# Annotated walk-through: redesigning a minibinder against an archaeal leucine-rich repeat protein

The target is a leucine-rich repeat domain-containing protein from Archaea.

Target sequence: MEDLTTLQSLDPRKVPISDLSPLTNLKNLRRLTIEKTKATDISSLTNLKNLEYLDLEDTAVTDFSPLQELTALQRIDLEGTSISVLSPLKGLQDLERITLRETPISKEDEILQGLKQRGVKVRI

Starting binder sequence: GNYSYEVFDPDKPYEDMIAYLPIDPDGEERLLLKVKDENGEEKYYVFRNGEFLLATEEEVERYSPYFERFEAKMNGLEEEEQ

The two are predicted to dock like this:
């Protein structure tokens, strides 16, 4: 996939695949799955402060920093994604379960070990 | 009804709200909502033309299995199969 820096050249009849902007105002959304889509940009999700379950399995997301804003998250499926650093999850106090199968994350990752010590159930 | 143009109202006191973006076999992506209203009644909405509109009966039949699978995944503490 090429890096496209021409987003300002938009054809209004052609929107990006997996455009999440319609979700921005659904502040009572509790559960979202976009699994197996070609979604790459999850910045539209940052306002979903009631989101409890997020399924990103097999998506093409590369910037996971928006997850740190989703403070109600309890369960996250990241299986098959490229996530390589867990810092966005470190402060999620309600987190109960995370799935990291088929990711670059090491079982010895220090943030992962800290999550386990807090009682987070980890599938890796 | 047949000519219902019911638009989703995000401010109603829904008991539950689930969003799903399936890719069907024809490669068509649809942004869907399943809600449970204050009476426990389930409704489905499909995003079309800038709004979430009440799903037709055909759309409910087409997409409800995707929600069933996702809800089983969300509620299951174990994988469906080993």
């Amino acid at each position: 996939m090429e890096d496209l820096t021409t987003l300002q050249s938009l054809d209004p009849r052609k929107v990006p695949i997996s455009d999440l902007s319609p979700l921005t105002n659904l502040k009572n959304l509790r559960r979202l799955t976009i699994e197996k889509t070609k979604a790459t940009d999850i910045s539209s999700l940052t306002n979903l402060k009631n989101l409890e379950y997020l399924d990103l399995e097999d998506t093409a997301v590369t910037d996971f920093s928006p997850l740190q804003e989703l403070t109600a998250l309890q369960r996250i499926d990241l299986e098959g994604t490229s996530i390589s650093v867990l810092s966005p999850l470190k402060g999620l106090q309600d987190l109960e379960r995370i799935t990291l199968r088929e990711t670059p994350i090491s079982k010895e990752d220090e943030i992962l070990q800290g999550l386990k010590q807090r009682g987070v159930k980890v599938r890796i | 009804g047949n000519y219902s143009y019911e638009v989703f109202d995000p401010d109603k006191p829904y008991e539950d709200m689930i969003a799903y973006l399936p890719i069907d076999p024809d490669g068509e992506e649809r942004l869907l909502l399943k809600v449970k209203d204050e009476n426990g009644e389930e409704k489905y909405y499909v995003f079309r033309n800038g709004e979430f509109l009440l799903a037709t009966e055909e759309e409910v039949e087409r997409y409800s299995p995707y929600f069933e699978r996702f809800e089983a995944k969300m509620n299951g503490l174990e994988e469906e199969e080993q």

Every structure and every effect described here was computed from models of the interface; nothing was measured in an experiment.

## 1. S64A + K73E

Affinity annotation (S64A + K73E): a predicted decline from the template, which here is the starting design and stays as it was. Both mutations sit on the binder's helix. S64 has no steady contact with the target, and neither does A64. K73 is different: its positive side chain forms salt bridges with target E35, D55, E57 and D77. In the mutant, E73 sits near E35 and D55 with the same negative charge, so repulsion probably replaces attraction. Elsewhere, the binder's E15 loses a backbone H-bond to target R30, and L21 loses its contact with target S18.

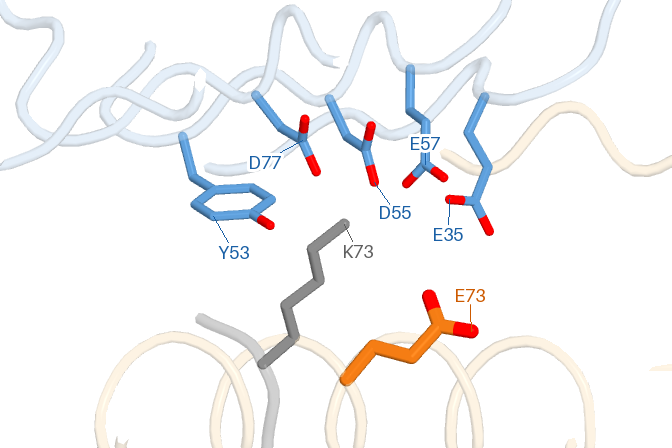
Close-up of K73E, with the old side chain gray, the new one orange and target residues E35, Y53, D55, E57 and D77 blue. These views use one predicted model apiece and draw its polar contacts as dashes; the text follows the consensus of the predictions, so the two can differ.

## 2. P10S + M74Y

My guess, going by the model, is that P10S + M74Y weakens binding, and by a large margin; the template is unchanged. P10 lies in a binder loop and makes only light contact with target L26 and N28. M74, on the helix, rests against target R31 and Y53, while its backbone H-bonds to target R75. The mutant has no reliable predicted placement on the target, so no new contacts can be read. Tyrosine is bulkier and more rigid than methionine, which may make it hard to fit at 74, but the two mutations were not separated.

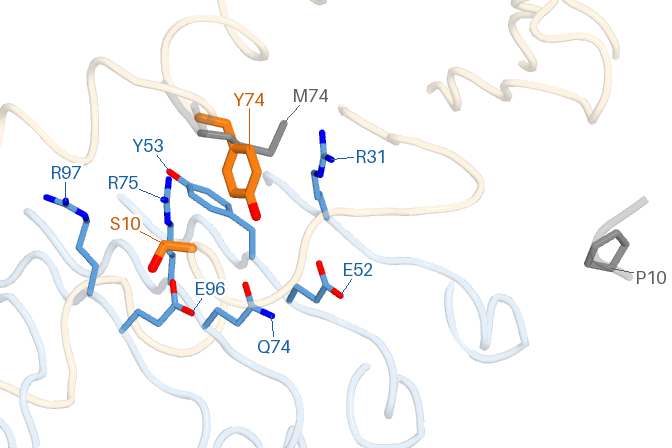
Close-up of P10S and M74Y, with the mutant laid onto the earlier design's pose, near target R31, Y53, R75 and R97.

## 3. F70W + K73R

What the F70W + K73R mutant is predicted to do to binding, relative to the template, is reduce it, so neither mutation is kept. Both residues are on the helix. F70 packs against target R31, L32, T33 and Y53; W70 keeps all four and adds packing and an H-bond to target D55. R73 keeps K73's salt bridges with target E35, D55, E57 and D77. On paper nothing is lost, so the contacts do not explain the decline. It is a useful reminder that a longer contact list need not mean a better predicted binder.

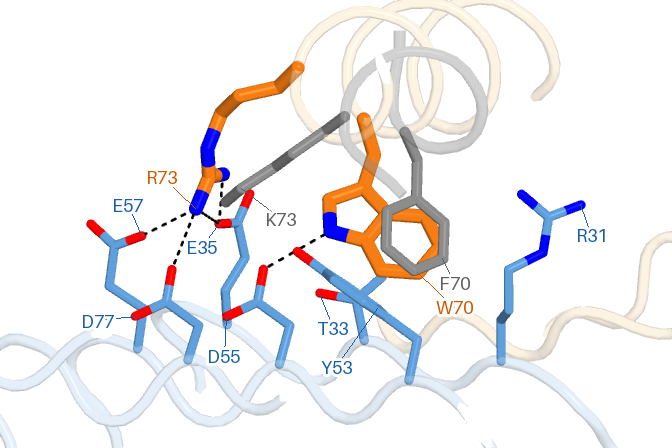
Close-up of F70W and K73R, with target R31, T33, E35, Y53, D55, E57 and D77.

## 4. N75H + E78F

Affinity annotation (N75H + E78F): no real departure from the template is predicted, and the template stays in place. These helix residues sit at the margin of the interface. N75 lightly touches target R75, and H75 makes no steady contact. E78 is loosely near target R123, whereas F78 is loosely near target R75. The binder's K12 gains a backbone H-bond to target N28. With so little contact at either position before or after, a small effect is unsurprising.

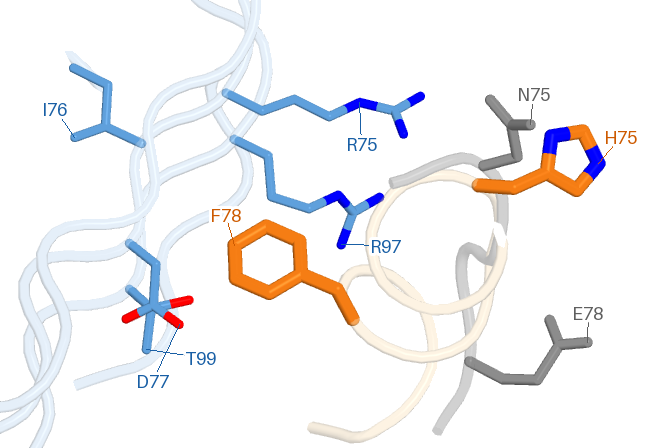
Close-up of N75H and E78F, with the old binder laid onto the new pose, near target R75, I76, D77, R97 and T99.

## 5. A19F + E29T

My guess from the computed result is that A19F + E29T weakens binding severely; the template carries on unaltered. A19 is in the middle of the binder's first strand, packed on target L29, with its backbone paired to target R31 and T33. E29, on the second strand, packs on target I17 and S18, and its side chain H-bonds to S18, including that residue's backbone. The model cannot confidently place the mutant. Phenylalanine is far larger than alanine and may not fit where the strand lies close to the target, though the loss of E29's polar side chain could also contribute.

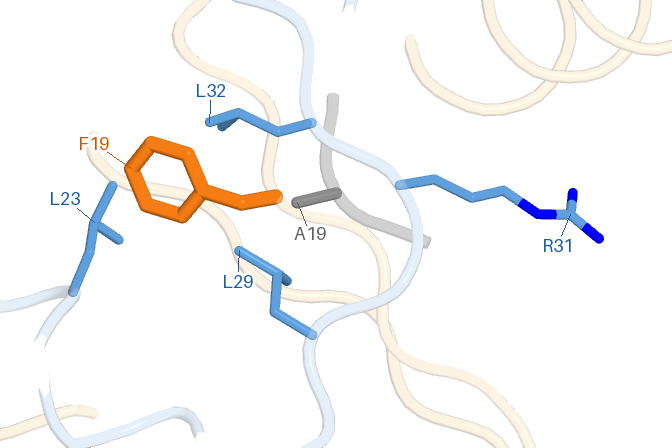
Close-up of A19F, with target L23, L29, R31 and L32.

## 6. L31A + F47I

What the L31A + F47I mutant is expected to do to binding, relative to the template, is reduce it, and the template is retained. L31, on strand 2, packs on target P22 and L23; A31 reaches neither steadily. F47, on strand 3, packs on target P22, and I47 still does. The binder's R69 gains a salt bridge with target E35, but L21 loses its packing on target S18 and T37. The likeliest reason is lost hydrophobic surface at 31, although F47I may share the blame.

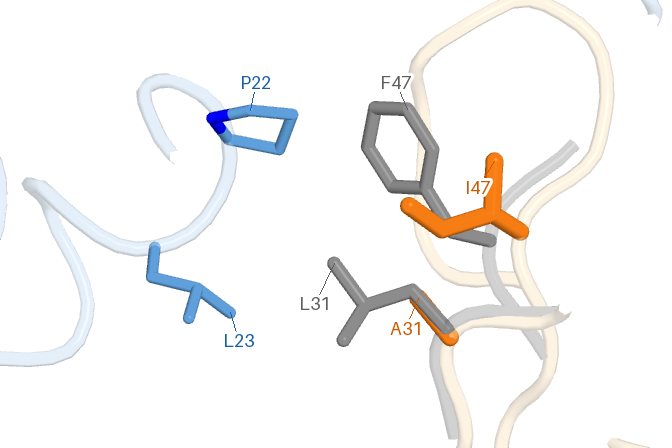
Close-up of L31A and F47I, with target P22 and L23.

## 7. E29L + K73Y

Affinity annotation (E29L + K73Y): a predicted decline from the template, which is not replaced. On strand 2, L29 swaps E29's H-bonds and packing at target S18 for packing on target V15. On the helix, Y73 has no steady contact, so all four of K73's salt bridges are gone. The first strand suffers too: E15 and M17 each lose a backbone H-bond, to target R30 and R31 respectively, and L21 loses its contact with S18. Replacing two charged side chains with uncharged ones probably costs the polar contacts that they made.

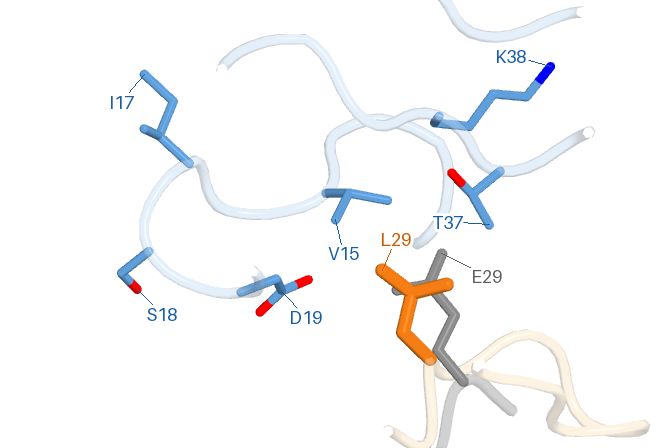
Close-up of E29L, with target V15, I17, S18, D19, T37 and K38.

## 8. L31M + K73R

My guess, following the model, is that L31M + K73R weakens binding by a wide margin, leaving the template as it was. L31 packs on target P22 and L23 from strand 2, and K73 bridges target E35, D55, E57 and D77 from the helix. Both replacements are conservative: methionine is still hydrophobic and arginine still positive. Even so, the predicted complex loses its definite arrangement, leaving no new contacts to compare. The contacts offer no explanation, and the pair cannot be untangled.

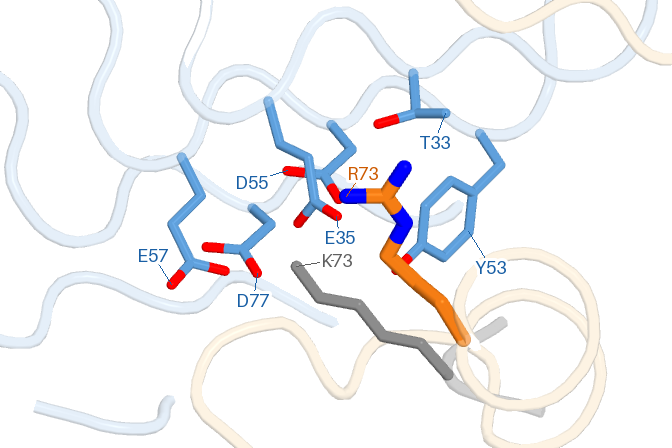
Close-up of K73R, with the mutant laid onto the earlier design's pose, near target T33, E35, Y53, D55, E57 and D77.

## 9. I18F + M74Y

What the I18F + M74Y mutant is predicted to do to binding, relative to the template, is reduce it greatly, so the template does not move. I18, on strand 1, packs on target R31. M74, on the helix, packs on R31 as well and on target Y53, with a backbone H-bond to target R75. Once more the model gives no trustworthy placement. Both mutations bring in a large aromatic ring near R31, and crowding there is a plausible cause, but neither was tried alone.

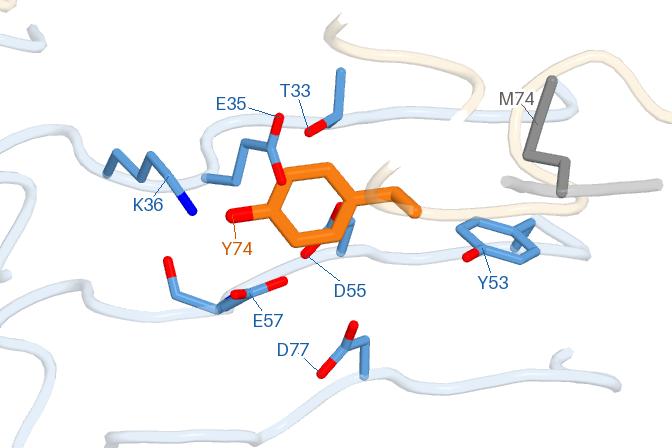
Close-up of M74Y, with the mutant laid onto the earlier design's pose, near target T33, E35, K36, Y53, D55, E57 and D77.

## 10. L77E + E81D

Affinity annotation (L77E + E81D): a predicted improvement over the template, so both mutations are carried forward. They lie toward the end of the helix. L77 only brushes target R75, R97 and R123. E77 forms salt bridges with R75 and R97 and an H-bond with target Y53, despite sitting near the like-charged target D77. E81 has no steady contact, while D81 bridges target R97 and R123 and packs on R97 and K121. The binder's E80 also gains packing on R123. Negative side chains probably suit this strongly positive patch.

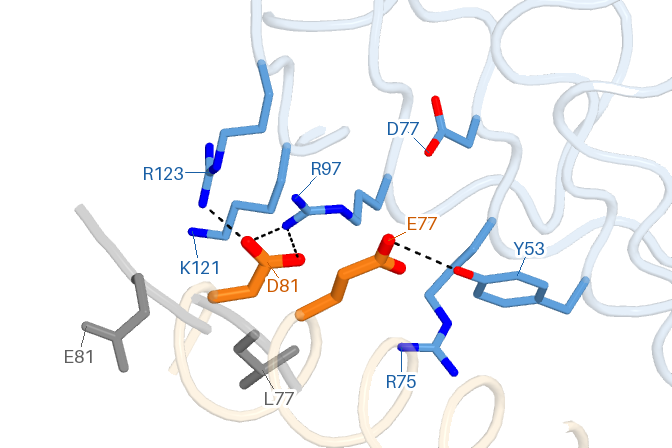
Close-up of L77E and E81D, with target Y53, R75, D77, R97, K121 and R123.

## 11. A19S + G27K

My guess from the prediction is that A19S + G27K weakens binding a great deal; the template still ends with E77 and D81. S19 keeps every contact listed for A19: packing on target L29 and backbone pairing with target R31 and T33. Position 27, on strand 2, touches nothing steadily as either glycine or lysine. The visible change is remote. The binder's E77 loses its salt bridges with target R75 and R97 and its packing on target Y53, gaining only a backbone H-bond to target R123. Those losses fit a decline, but the contacts do not show how the mutations cause them.

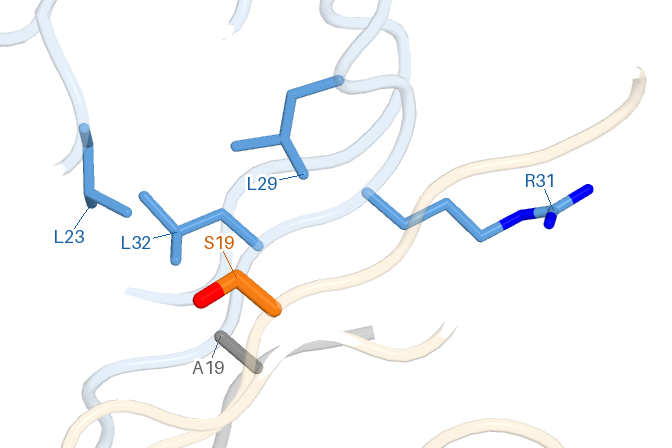
Close-up of A19S, with target L23, L29, R31 and L32.

## 12. F52Y + K73L

What the F52Y + K73L mutant is computed to do to binding, relative to the template, is reduce it sharply, and neither mutation is adopted. On strand 4, Y52 keeps F52's packing on target P22 and L26 and adds a side-chain H-bond to the backbone of P22. On the helix, L73 gives up all four salt bridges and only grazes target R75. The whole pose shifts, and E77 loses its contacts with target Y53. An uncharged leucine cannot replace lysine's attraction to the acidic cluster, which is probably part of the cost.

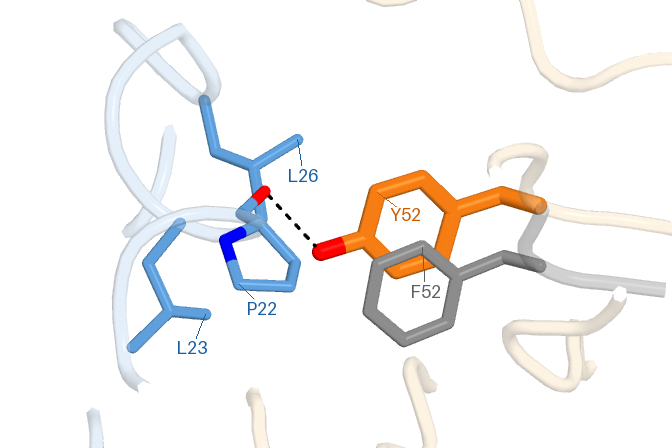
Close-up of F52Y, with target P22, L23 and L26.

## 13. E15Q + R48E

Affinity annotation (E15Q + R48E): a decline from the template is predicted, and the template holds. E15, on strand 1, contacts target R30 through a backbone H-bond, and Q15 keeps it. R48, on strand 3, has only a faint contact with target R13, which E48 loses. These differences are too small to account for the result.

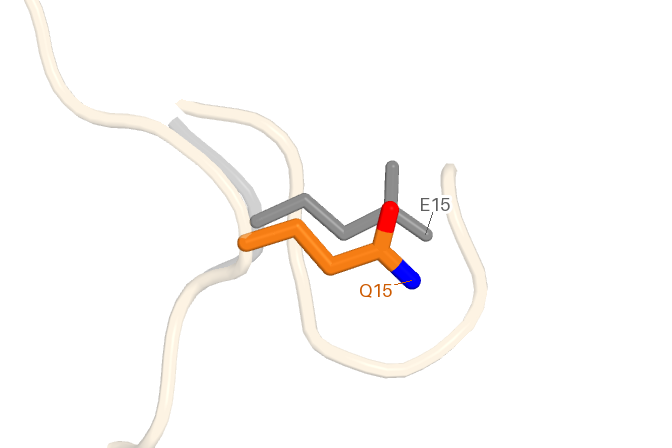
Close-up of E15Q, with no target residue close enough to be drawn.

## 14. F47S + E80A

My guess, based on the model, is that F47S + E80A weakens binding heavily, so the template remains. F47 packs on target P22 from strand 3. E80, on the helix, forms salt bridges with target R97 and R123 and packs on R123. The mutant's position on the target cannot be predicted with confidence. Serine is small and polar where phenylalanine is large and hydrophobic, and alanine has no charge to offer the arginines; either change could matter.

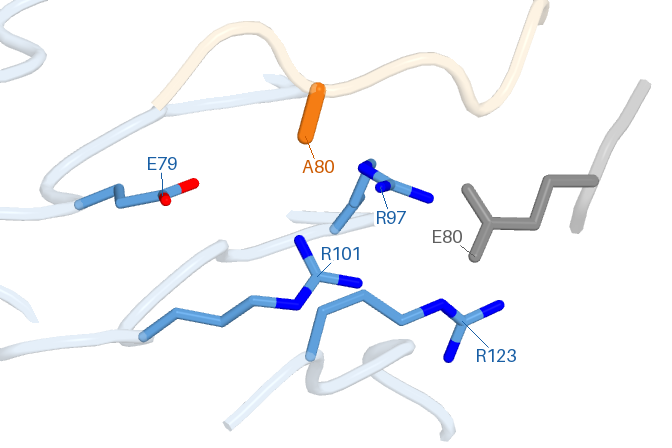
Close-up of E80A, with the mutant laid onto the earlier design's pose, near target E79, R97, R101 and R123.

## 15. P22I + L31Y

What the P22I + L31Y mutant is predicted to do to binding, relative to the template, is improve it by a large margin, and both mutations join the template. The binder's own residue 22, on strand 1, has no steady target contact as proline or isoleucine. On strand 2, L31 packs on target P22 and L23. Y31 keeps the contact with target P22, trades L23 for target D19, and adds a side-chain H-bond to D19's backbone. The binder's Y20 gains an H-bond to target E35 and E29 gains packing on target S18, while F52 loses its packing on target P22. Tyrosine's mix of aromatic ring and polar group probably helps, but P22I may contribute as well.

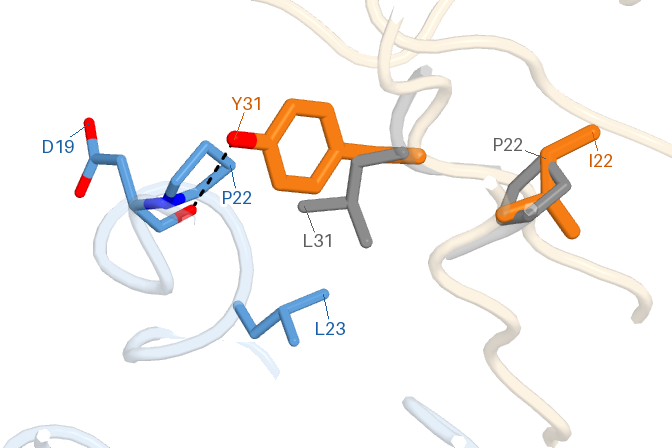
Close-up of P22I and L31Y, with target D19, P22 and L23.

## 16. A19Q + Y20D

Affinity annotation (A19Q + Y20D): a steep predicted decline from the template, which keeps A19 and Y20. Q19 retains the backbone pairing with target R31 and T33 and the packing on target L29, and also reaches target L23 and L32. Next to it on strand 1, D20 still packs on T33 but loses Y20's H-bond to target E35. The binder's I23 also loses its packing on target T37. Aspartate shares E35's negative charge, so it is probably a poor stand-in for tyrosine here.

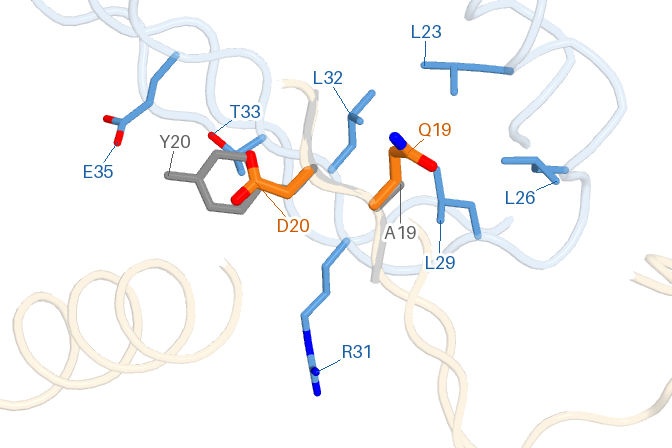
Close-up of A19Q and Y20D, with target L23, L26, L29, R31, L32, T33 and E35.

## 17. L21F + L33F

My guess, as the model has it, is that L21F + L33F weakens binding strongly, and the template is kept. On strand 1, F21 preserves L21's backbone pairing with target T33 and its packing on target I34 and T37, and adds target S18. On strand 2, F33 packs on target L26, which L33 only grazes. D16 gains a salt bridge with target R30, and F52 packs on target P22. The losses are on the helix: F70 from target L32, E77 from target Y53, and E80's salt bridge with target R101. Two larger rings may disturb how the helix sits, but the local contacts alone would not suggest so large a drop.

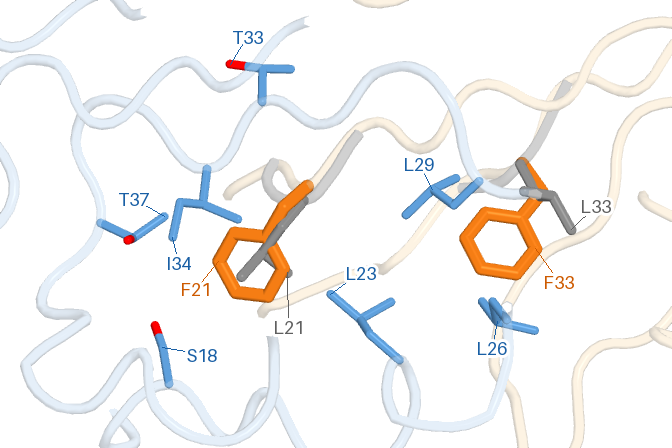
Close-up of L21F and L33F, with target S18, L23, L26, L29, T33, I34 and T37.

## 18. L21R + E77Q

What the L21R + E77Q mutant is expected to do to binding, relative to the template, is reduce it severely; the template is not changed. R21 keeps the backbone pairing with target T33 and the packing on target I34 and T37. It also packs on target L20 and H-bonds to T37 and to the backbone of target I17. On the helix, Q77 still H-bonds to target Y53 and gains an H-bond to target R75, but E77's salt bridges with R75 and R97 are gone. E29 also loses its contacts with target S18. Losing the negative charge at 77 is a likely part of the cost, with L21R's share unknown.

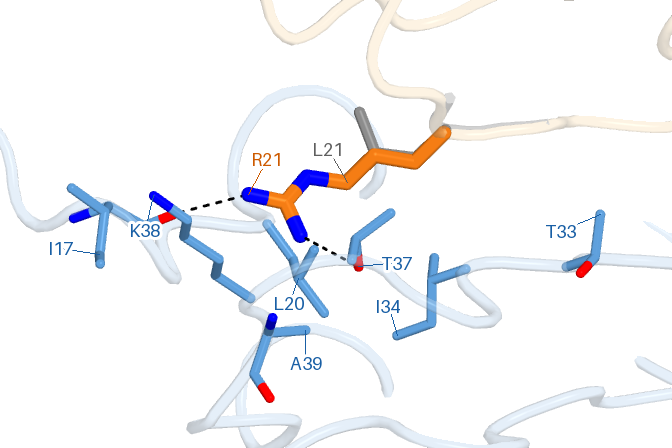
Close-up of L21R, with target I17, L20, T33, I34, T37, K38 and A39.

## The best design

The best predicted design is the mutant from section 15. It differs from the starting design by P22I, L31Y, L77E and E81D, and is predicted to bind far better than that start.

Final binder sequence: GNYSYEVFDPDKPYEDMIAYLIIDPDGEERYLLKVKDENGEEKYYVFRNGEFLLATEEEVERYSPYFERFEAKMNGEEEEDQ

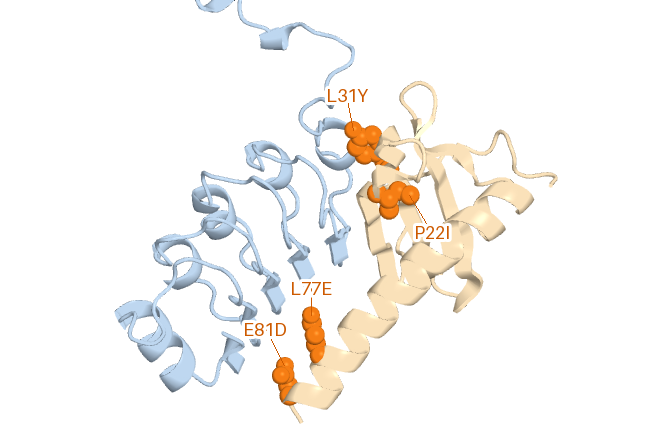
The whole final complex, with the target pale blue, the binder pale orange and the side chains that differ from the start shown as orange spheres.

## What this target wants from a binder

The predictions favor a binder that meets this target in three ways. The first is a strand laid along target residues R30 to T33, held by backbone H-bonds from binder positions 15, 17, 19 and 21. Position 19 favors a small alanine: phenylalanine, serine and glutamine all came with large predicted losses. Position 21 favors leucine over phenylalanine or arginine. Each of these was tested alongside another mutation, so the lesson is firm about the pattern and less so about the cause.

The second is a mostly hydrophobic, partly polar surface facing target S18 to L26. Tyrosine is favored at 31, where it can pack and H-bond, while alanine and methionine appeared in weaker mutants. Phenylalanine is favored at 47 over isoleucine or serine. Glutamate at 29 suits target S18 better than leucine or threonine seems to.

The third is a helix whose charges mirror the target's. Lysine at 73 faces the acidic group E35, D55, E57 and D77. Glutamate, tyrosine and leucine there lose that attraction, and even arginine, which can keep the salt bridges, appeared only in declining mutants. Further along, acids at 77, 80 and 81 face target R75, R97, R101, K121 and R123. Between these two groups, methionine at 74 is favored over tyrosine, which twice accompanied a large predicted loss.

What to avoid, then, is negative charge beside the acidic group, loss of negative charge beside the arginines, and added bulk where the first strand lies against the target. Contacts are a guide and not a guarantee: several mutants kept or gained them and were still predicted to bind less well.